The target is a MerR family regulatory protein from Tetragenococcus.

Target sequence: MTTSLKDLLLSDDLLVGISELSKMSGTSARQLRYWEKKGIITSVTKKEPSAPRSYRLLTVIKVELLQRFLTEGYTLKTSNEKAEMFLKKVSRIRKVFAKTIQDVEVVNDRYTVFTIGAFEPKDEVMVIIYDDLKEKLSYQLFTKQTSIDYQQLISKIEQ

Starting minibinder: SRRRRRRKNMKRAEKLIADIVDFVERKLKKKGIDKKTIKKILRILTIFLDIIFFLMYDMDSDD

A model of the two together, with the target as the first chain:
Amino acid sequence: MTTSLKDLLLSDDLLVGISELSKMSGTSARQLRYWEKKGIITSVTKKEPSAPRSYRLLTVIKVELLQRFLTEGYTLKTSNEKAEMFLKKVSRIRKVFAKTIQDVEVVNDRYTVFTIGAFEPKDEVMVIIYDDLKEKLSYQLFTKQTSIDYQQLISKIEQ
Amino acid sequence: SRRRRRRKNMKRAEKLIADIVDFVERKLKKKGIDKKTIKKILRILTIFLDIIFFLMYDMDSDD
């Protein structure tokens, strides 16, 4: 699966059962079933009638939002509307991530390195490096590289 | 107050992110995906979730 970080992140294989969703969110399974009955959350269509009920990972985010808005005093209807508005933003952000970001690494437990691109017409990639200690960003452009040695790159920056 | 609530929300976000990342790691290992690829997926997932939850919980101060 050498090309498929995008495919793995978008894959239906990363589904959450109702028990795990309940544990992650702190929302009872009874409450989650009620929300599904009301159309507020949606399980993934079962391939077999006997298959366990499962949900996409984004549903974990929605349940967290619902709990937050309910705790702030909003009705369930309003909480759902607010959560859906935010999830549209999350969906757009995810699509941009999936199309733009080639790689993300943390190097030496200090540098966060993003590889973005490629950019036409030269098929250049931009490597963005954030130094968590110094709180500094740096940017470098590379051409058509299938592999960038992040350790070597970081060593040059520290010189 | 709002500052105390924001700190509580950020702490909750960290725990939820860790739980999601641990769950995804277990799923990827079960599918037999190699260790290097799992590491990259989890790093991307963590960054994505950090951004999402930062946006989610920081909205209280700017609403």
């Amino acid at each position: 699966m050498t090309t498929s970080l995008k495919d793995l992140l978008l894959s239906d294989d990363l589904l959450v059962g109702i028990s795990e969703l309940s544990k992650m969110s702190g929302t009872s399974a009874r409450q989650l079933r009620y929300w599904e009955k009301k159309g507020i959350i949606t399980s993934v269509t079962k391939k077999e009638p006997s298959a366990p009920r499962s949900y996409r990972l984004l549903t974990v985010i929605k349940v967290e939002l619902l709990q937050r808005f309910l705790t702030e005093g909003y009705t369930l209807k309003t909480s759902n509307e607010k959560a859906e508005m935010f999830l549209k933003k999350v969906s757009r952000i995810r699509k941009v991530f999936a199309k733009t970001i080639q790689d993300v690494e943390v190097v030496n437990d200090r540098y966060t390195v993003f590889t973005i691109g490629a950019f036409e017409p030269k098929d250049e990639v931009m490597v963005i490096i954030y130094d968590d200690l110094k709180e500094k960003l740096s940017y470098q452009l590379f051409t058509k590289q299938t592999s960038i040695d992040y350790q070597q790159l970081i060593s040059k920056i520290e010189q | 107050s709002r500052r105390r609530r924001r700190r509580k929300n950020m702490k909750r976000a960290e725990k939820l992110i860790a739980d999601i990342v641990d769950f995804v790691e277990r799923k990827l290992k079960k599918k037999g995906i190699d260790k290097k690829t799992i590491k990259k997926i989890l790093r991307i997932l963590t960054i994505f979730l950090d951004i999402i939850f930062f946006l989610m919980y920081d909205m209280d101060s700017d609403d």

All structures and effects on binding described here are computed predictions rather than measurements.

The first mutant, R43F/M56I in the binder's second helix, leaves the modelled interface about as good as before. Position 43 trades a salt bridge with target E105 for nonpolar contact with V104, T112 and F114, while I56 meets target L65 and F86 just as the methionine does. The starting design remains the baseline.

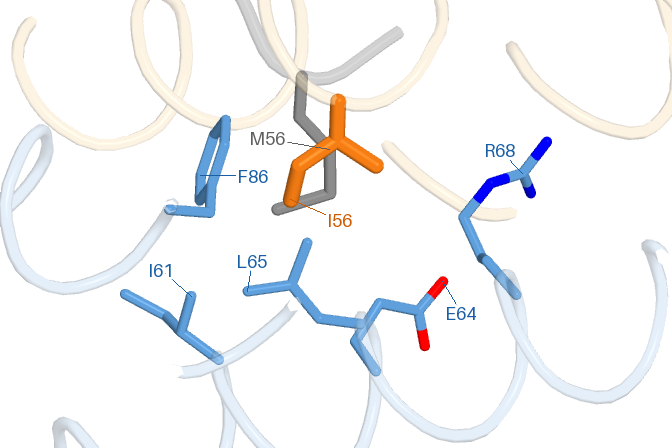
M56I beside target I61, E64, L65, R68 and F86, with the old side chain gray, the new one orange and target residues blue. These views use one predicted model apiece and draw its polar contacts as dashes; only those that persist from model to model count as bonds in the text.

With L28H, in the first helix, the modelled interface deteriorates. The leucine only grazes target L14, whereas histidine lies against both L8 and L14. The added contact puts a polar ring among leucines, which may be the cost.

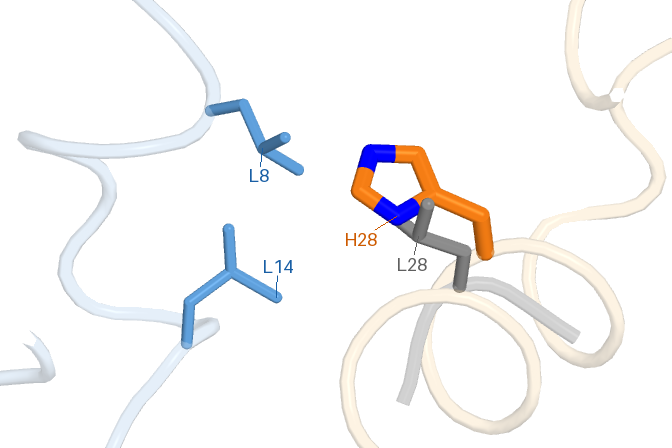
L28H with target L8 and L14.

I51L/D60F, in the second helix, improves the modelled interface and becomes the baseline. D60 pairs with target R68 but also sits near the like-charged E72. Phenylalanine gives up the salt bridge, removes that repulsion and rests against R68, F69 and E72. Position 51, meanwhile, leaves target F97 and just brushes I93. The ring looks the likelier source of the gain, though this pair alone cannot show it.

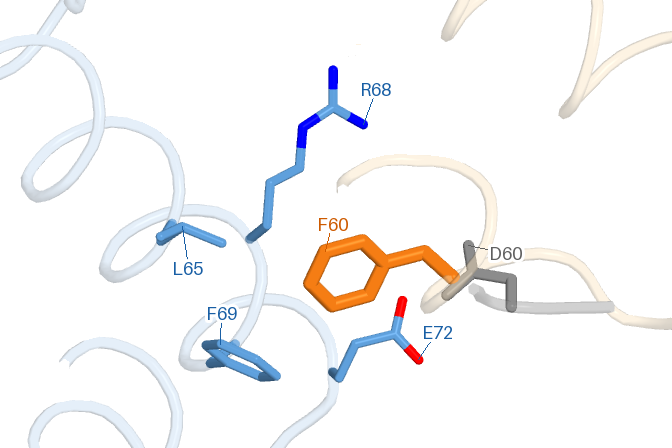
D60F with target L65, R68, F69 and E72.

F23V, in the first helix, makes little difference to the modelled interface. The phenylalanine covers target L15, V16, E20, M24 and L57, of which valine keeps E20 and M24. Binder K27 gains a hydrogen bond to the target's L15 backbone, perhaps compensating. The baseline stands.

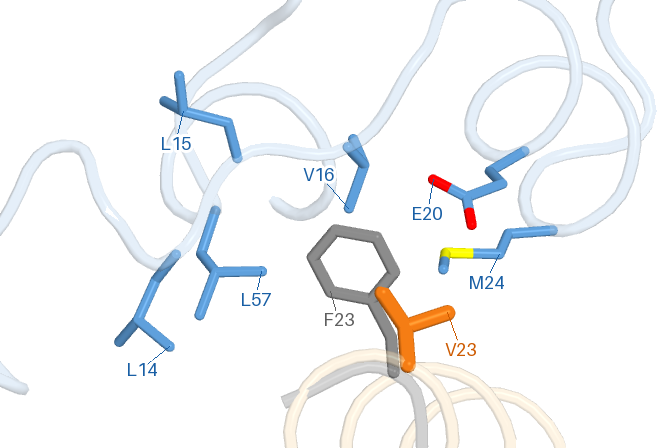
F23V with target L14, L15, V16, E20, M24 and L57.

The modelled interface deteriorates sharply with F48T/L55R, both in the second helix. F48 lies against target I93, R94 and F97, while threonine finds no lasting partner. R55 keeps the leucine's contact with target F86 but brings a positive charge near K89. Lost hydrophobic burial and new repulsion could both contribute.

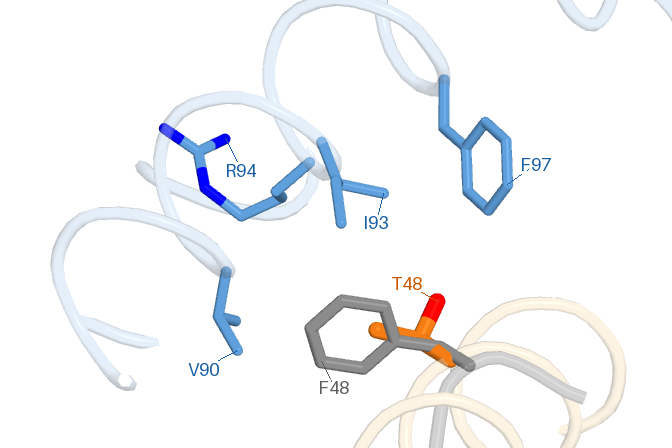
F48T with target V90, I93, R94 and F97.

L16Q/F53Y changes a residue in each helix, and the modelled interface deteriorates. L16 sits snugly against target M24 and E64, which glutamine only skims. Y53 adds a hydrogen bond to E64, but binder R12 loses its salt bridge to that glutamate and its hydrogen bonds to the target's M24 and S25 backbone. The new bond seems a poor exchange, whichever mutation is responsible.

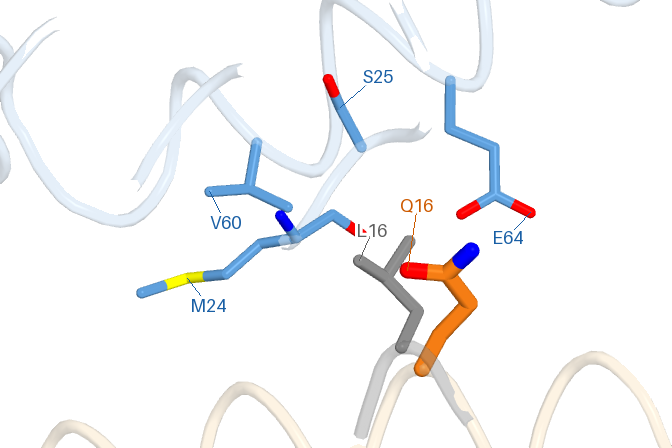
L16Q with target M24, S25, V60 and E64.

For K36M/R43N, in the second helix, the modelled interface holds level and the baseline is retained. Neither residue at 36 engages the target consistently. N43 gives up the salt bridge to target E105 and instead hydrogen-bonds to the backbone of V104, an alternative way to meet this strand.

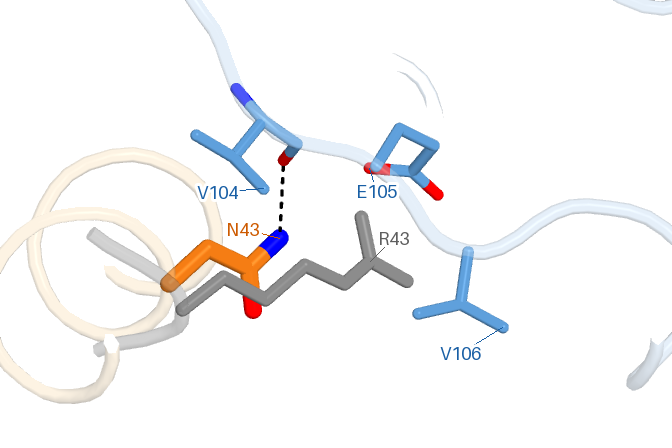
R43N with target V104, E105 and V106.

D19S, in the first helix, has no appreciable effect on the modelled interface and is set aside. Serine makes fuller contact with target M24 than aspartate does, while binder R12 loses its hydrogen bond to the M24 backbone. The two may cancel.

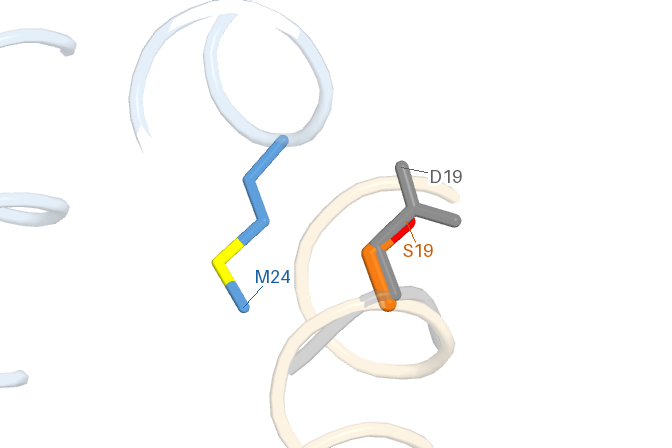
D19S with target M24.

R43F on its own leaves the modelled interface essentially unchanged. The ring lies across target V104, V106 and T112 at the expense of the E105 salt bridge. Nonpolar contact apparently serves this strand surface about as well as charge pairing, and the arginine stays.

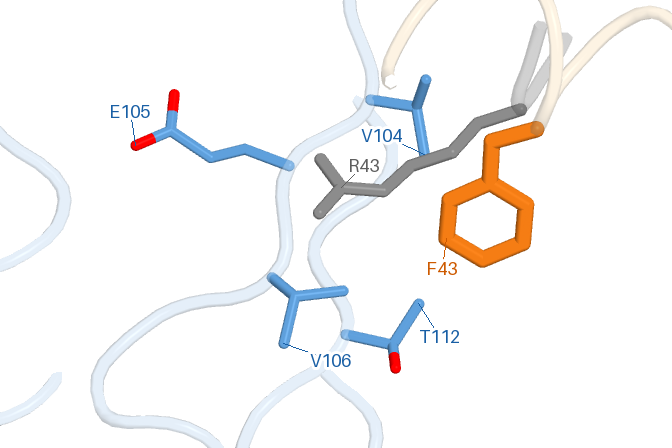
R43F with target V104, E105, V106 and T112.

Under R5K/K27F, both in the first helix, the modelled interface deteriorates. Lysine fails to maintain R5's salt bridge with target E72, and binder R43 loses its own with E105. F27 keeps the contact with target L14 and adds D13, although an aromatic ring offers an aspartate little. The mutations' shares cannot be separated.

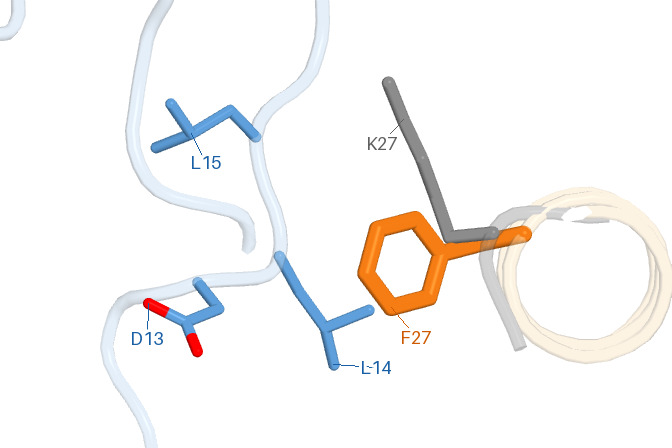
K27F with target D13, L14 and L15.

K40A/F48Y, in the second helix, also makes the modelled interface deteriorate. Alanine loses K40's contact with target M1 and its salt bridge with D103. Y48 keeps target R94 but leaves I93 and F97, possibly because its hydroxyl is ill suited to that hydrophobic site. Either loss could account for the result.

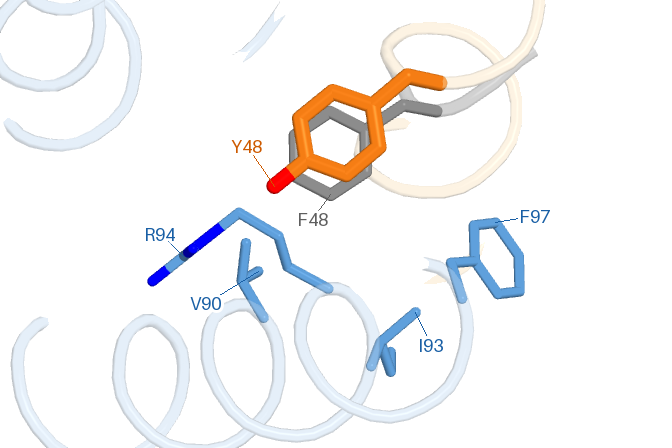
F48Y with target V90, I93, R94 and F97.

L51I restores the original residue, and the modelled interface is much the same. Leucine grazes target I93 and isoleucine grazes F97, so neither is deeply engaged. This points to D60F as the source of the earlier gain. The baseline keeps L51.

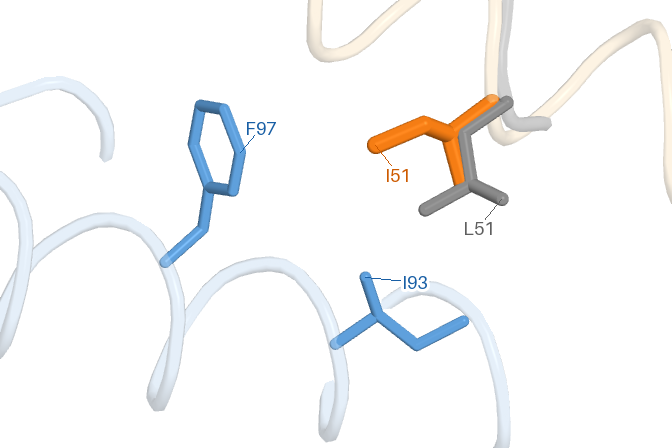
L51I with target I93 and F97.

With V24I/F53G, one in each helix, the modelled interface deteriorates. I24 adds target L57 to the valine's contact with L14. Glycine removes F53's light touch on target I61 and E64, and nearby binder I52 loses I61 while Y57 loses its hydrogen bond to E64. Glycine may loosen the helix here, but it is not tested alone.

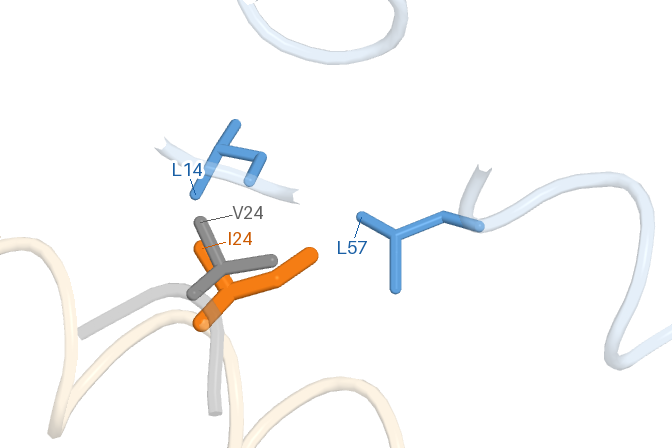
V24I with target L14 and L57.

F23Y/K31M, in the first helix, brings no real change to the modelled interface and is not carried forward. Tyrosine preserves most of the ring's contacts, losing target L57 but hydrogen-bonding to the L15 backbone. M31 cannot form the lysine's salt bridge with target D13 and only skirts D13 and L14. Gain and loss may balance.

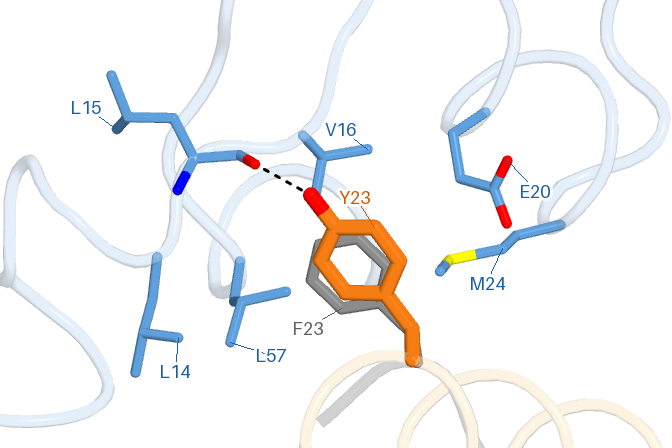
F23Y with target L14, L15, V16, E20, M24 and L57.

When F48V is made alone, the modelled interface deteriorates. Valine keeps no stable contact where the phenylalanine meets target I93, R94 and F97. Hydrophobic character is evidently not enough, and this second-helix position seems to need the reach of the ring too.

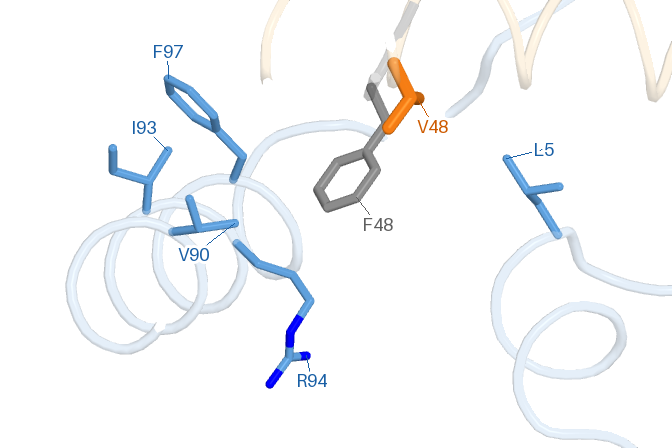
F48V with target L5, V90, I93, R94 and F97.

The modelled interface improves with I41T, in the second helix, giving a new baseline. Isoleucine contacts target L5 and L8, whereas threonine contacts T3 and L8, and binder L45 now reaches L8 too. A smaller, more polar residue may let the helix settle against the target's N-terminal segment, though the contacts do not fully explain the gain.

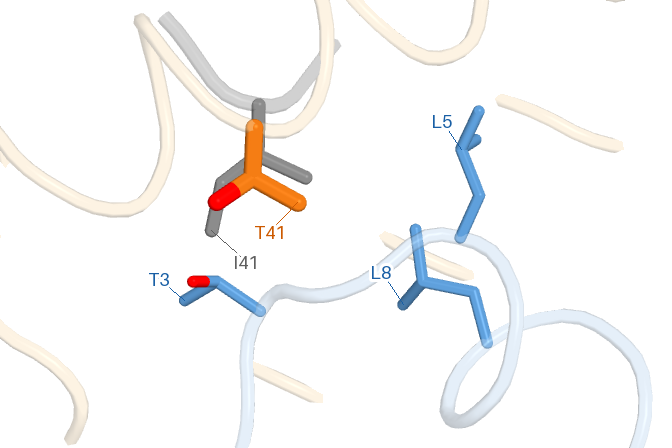
I41T with target T3, L5 and L8.

I33V, in the loop between the helices, leaves the modelled interface where it was. Valine picks up target M1, which isoleucine does not reliably reach, and binder K40 loses a salt bridge with target E105. Contact with a probably mobile terminus may be worth little, and I33 stays.

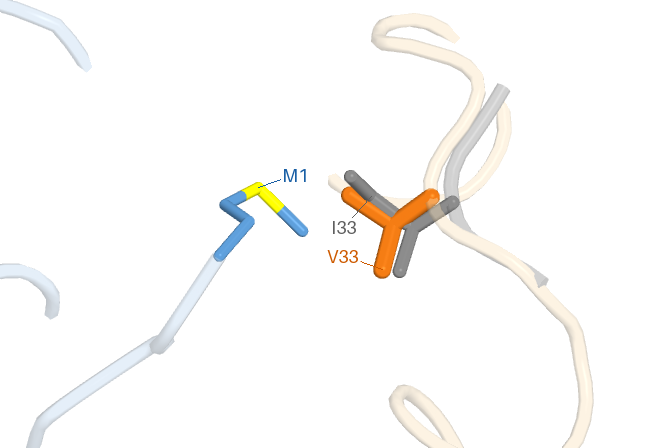
I33V with target M1.

R43F, now alongside T41, is again neutral for the modelled interface. Arginine lies along target V104, E105 and V106 and pairs with E105, while phenylalanine covers V104, V106 and T112. The exchange appears even, so the baseline holds.

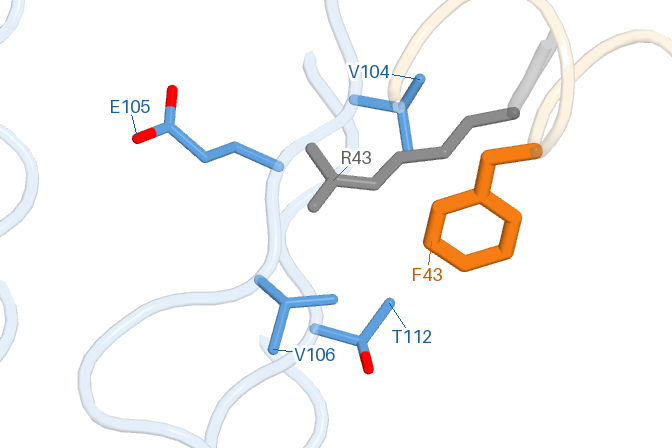
R43F with target V104, E105, V106 and T112.

F23N causes the modelled interface to deteriorate. Of the ring's contacts with target V16, E20, M24 and L57, asparagine retains only M24. Binder K27 gains a bond to the target's L15 backbone and a salt bridge with E20, apparently without making up the loss. Since valine is tolerated, nonpolar surface probably matters more than size here.

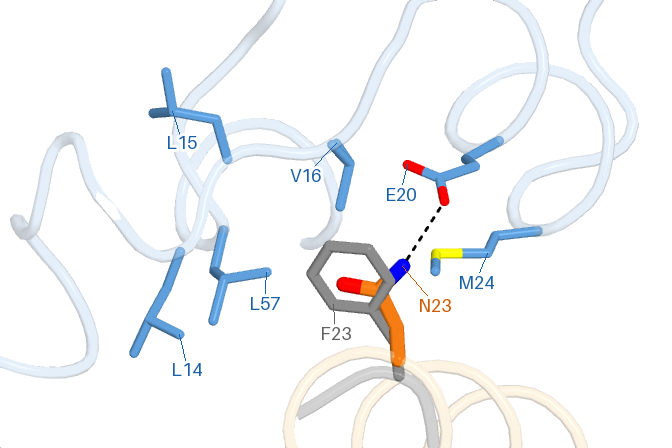
F23N with target L14, L15, V16, E20, M24 and L57.

The best design overall carries I41T/I51L/D60F, and its modelled interface is confidently predicted and greatly improved over the start.

Final sequence: SRRRRRRKNMKRAEKLIADIVDFVERKLKKKGIDKKTIKKTLRILTIFLDLIFFLMYDMFSDD

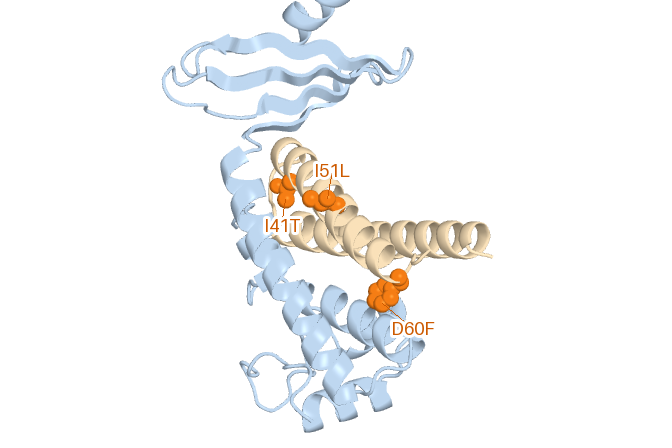
The whole final complex, with the target pale blue, the binder pale orange and side chains that differ from the start as orange spheres.

For this target, the predictions favor a largely hydrophobic second helix. Binder position 48 does best as phenylalanine, set among target L5, L9, V90, I93, R94 and F97. Nonpolar I44, I47, I52, L55 and M56 extend that surface from target F97 and F114 to F86 and L65. Position 60 prefers an aromatic ring to an acid beside target R68, F69 and E72, and position 41 prefers threonine to isoleucine near T3 and L8.

On the binder's first helix, the predictions favor keeping L16 and a largely nonpolar residue at 23, both facing target M24. Binder R12 and Y57 supply polar partners for target E64, as K40 does for D103 and E105, although none is tested alone. Position 43 accepts charged, polar or aromatic side chains, and 19, 33 and 51 tolerate the modest changes tried.

The predictions argue against shrinking F48, putting asparagine at 23 or placing histidine at 28. More tentatively, since they come from paired mutations, they disfavor tyrosine at 48, glutamine at 16, glycine at 53 and a positive charge at 55 near target K89.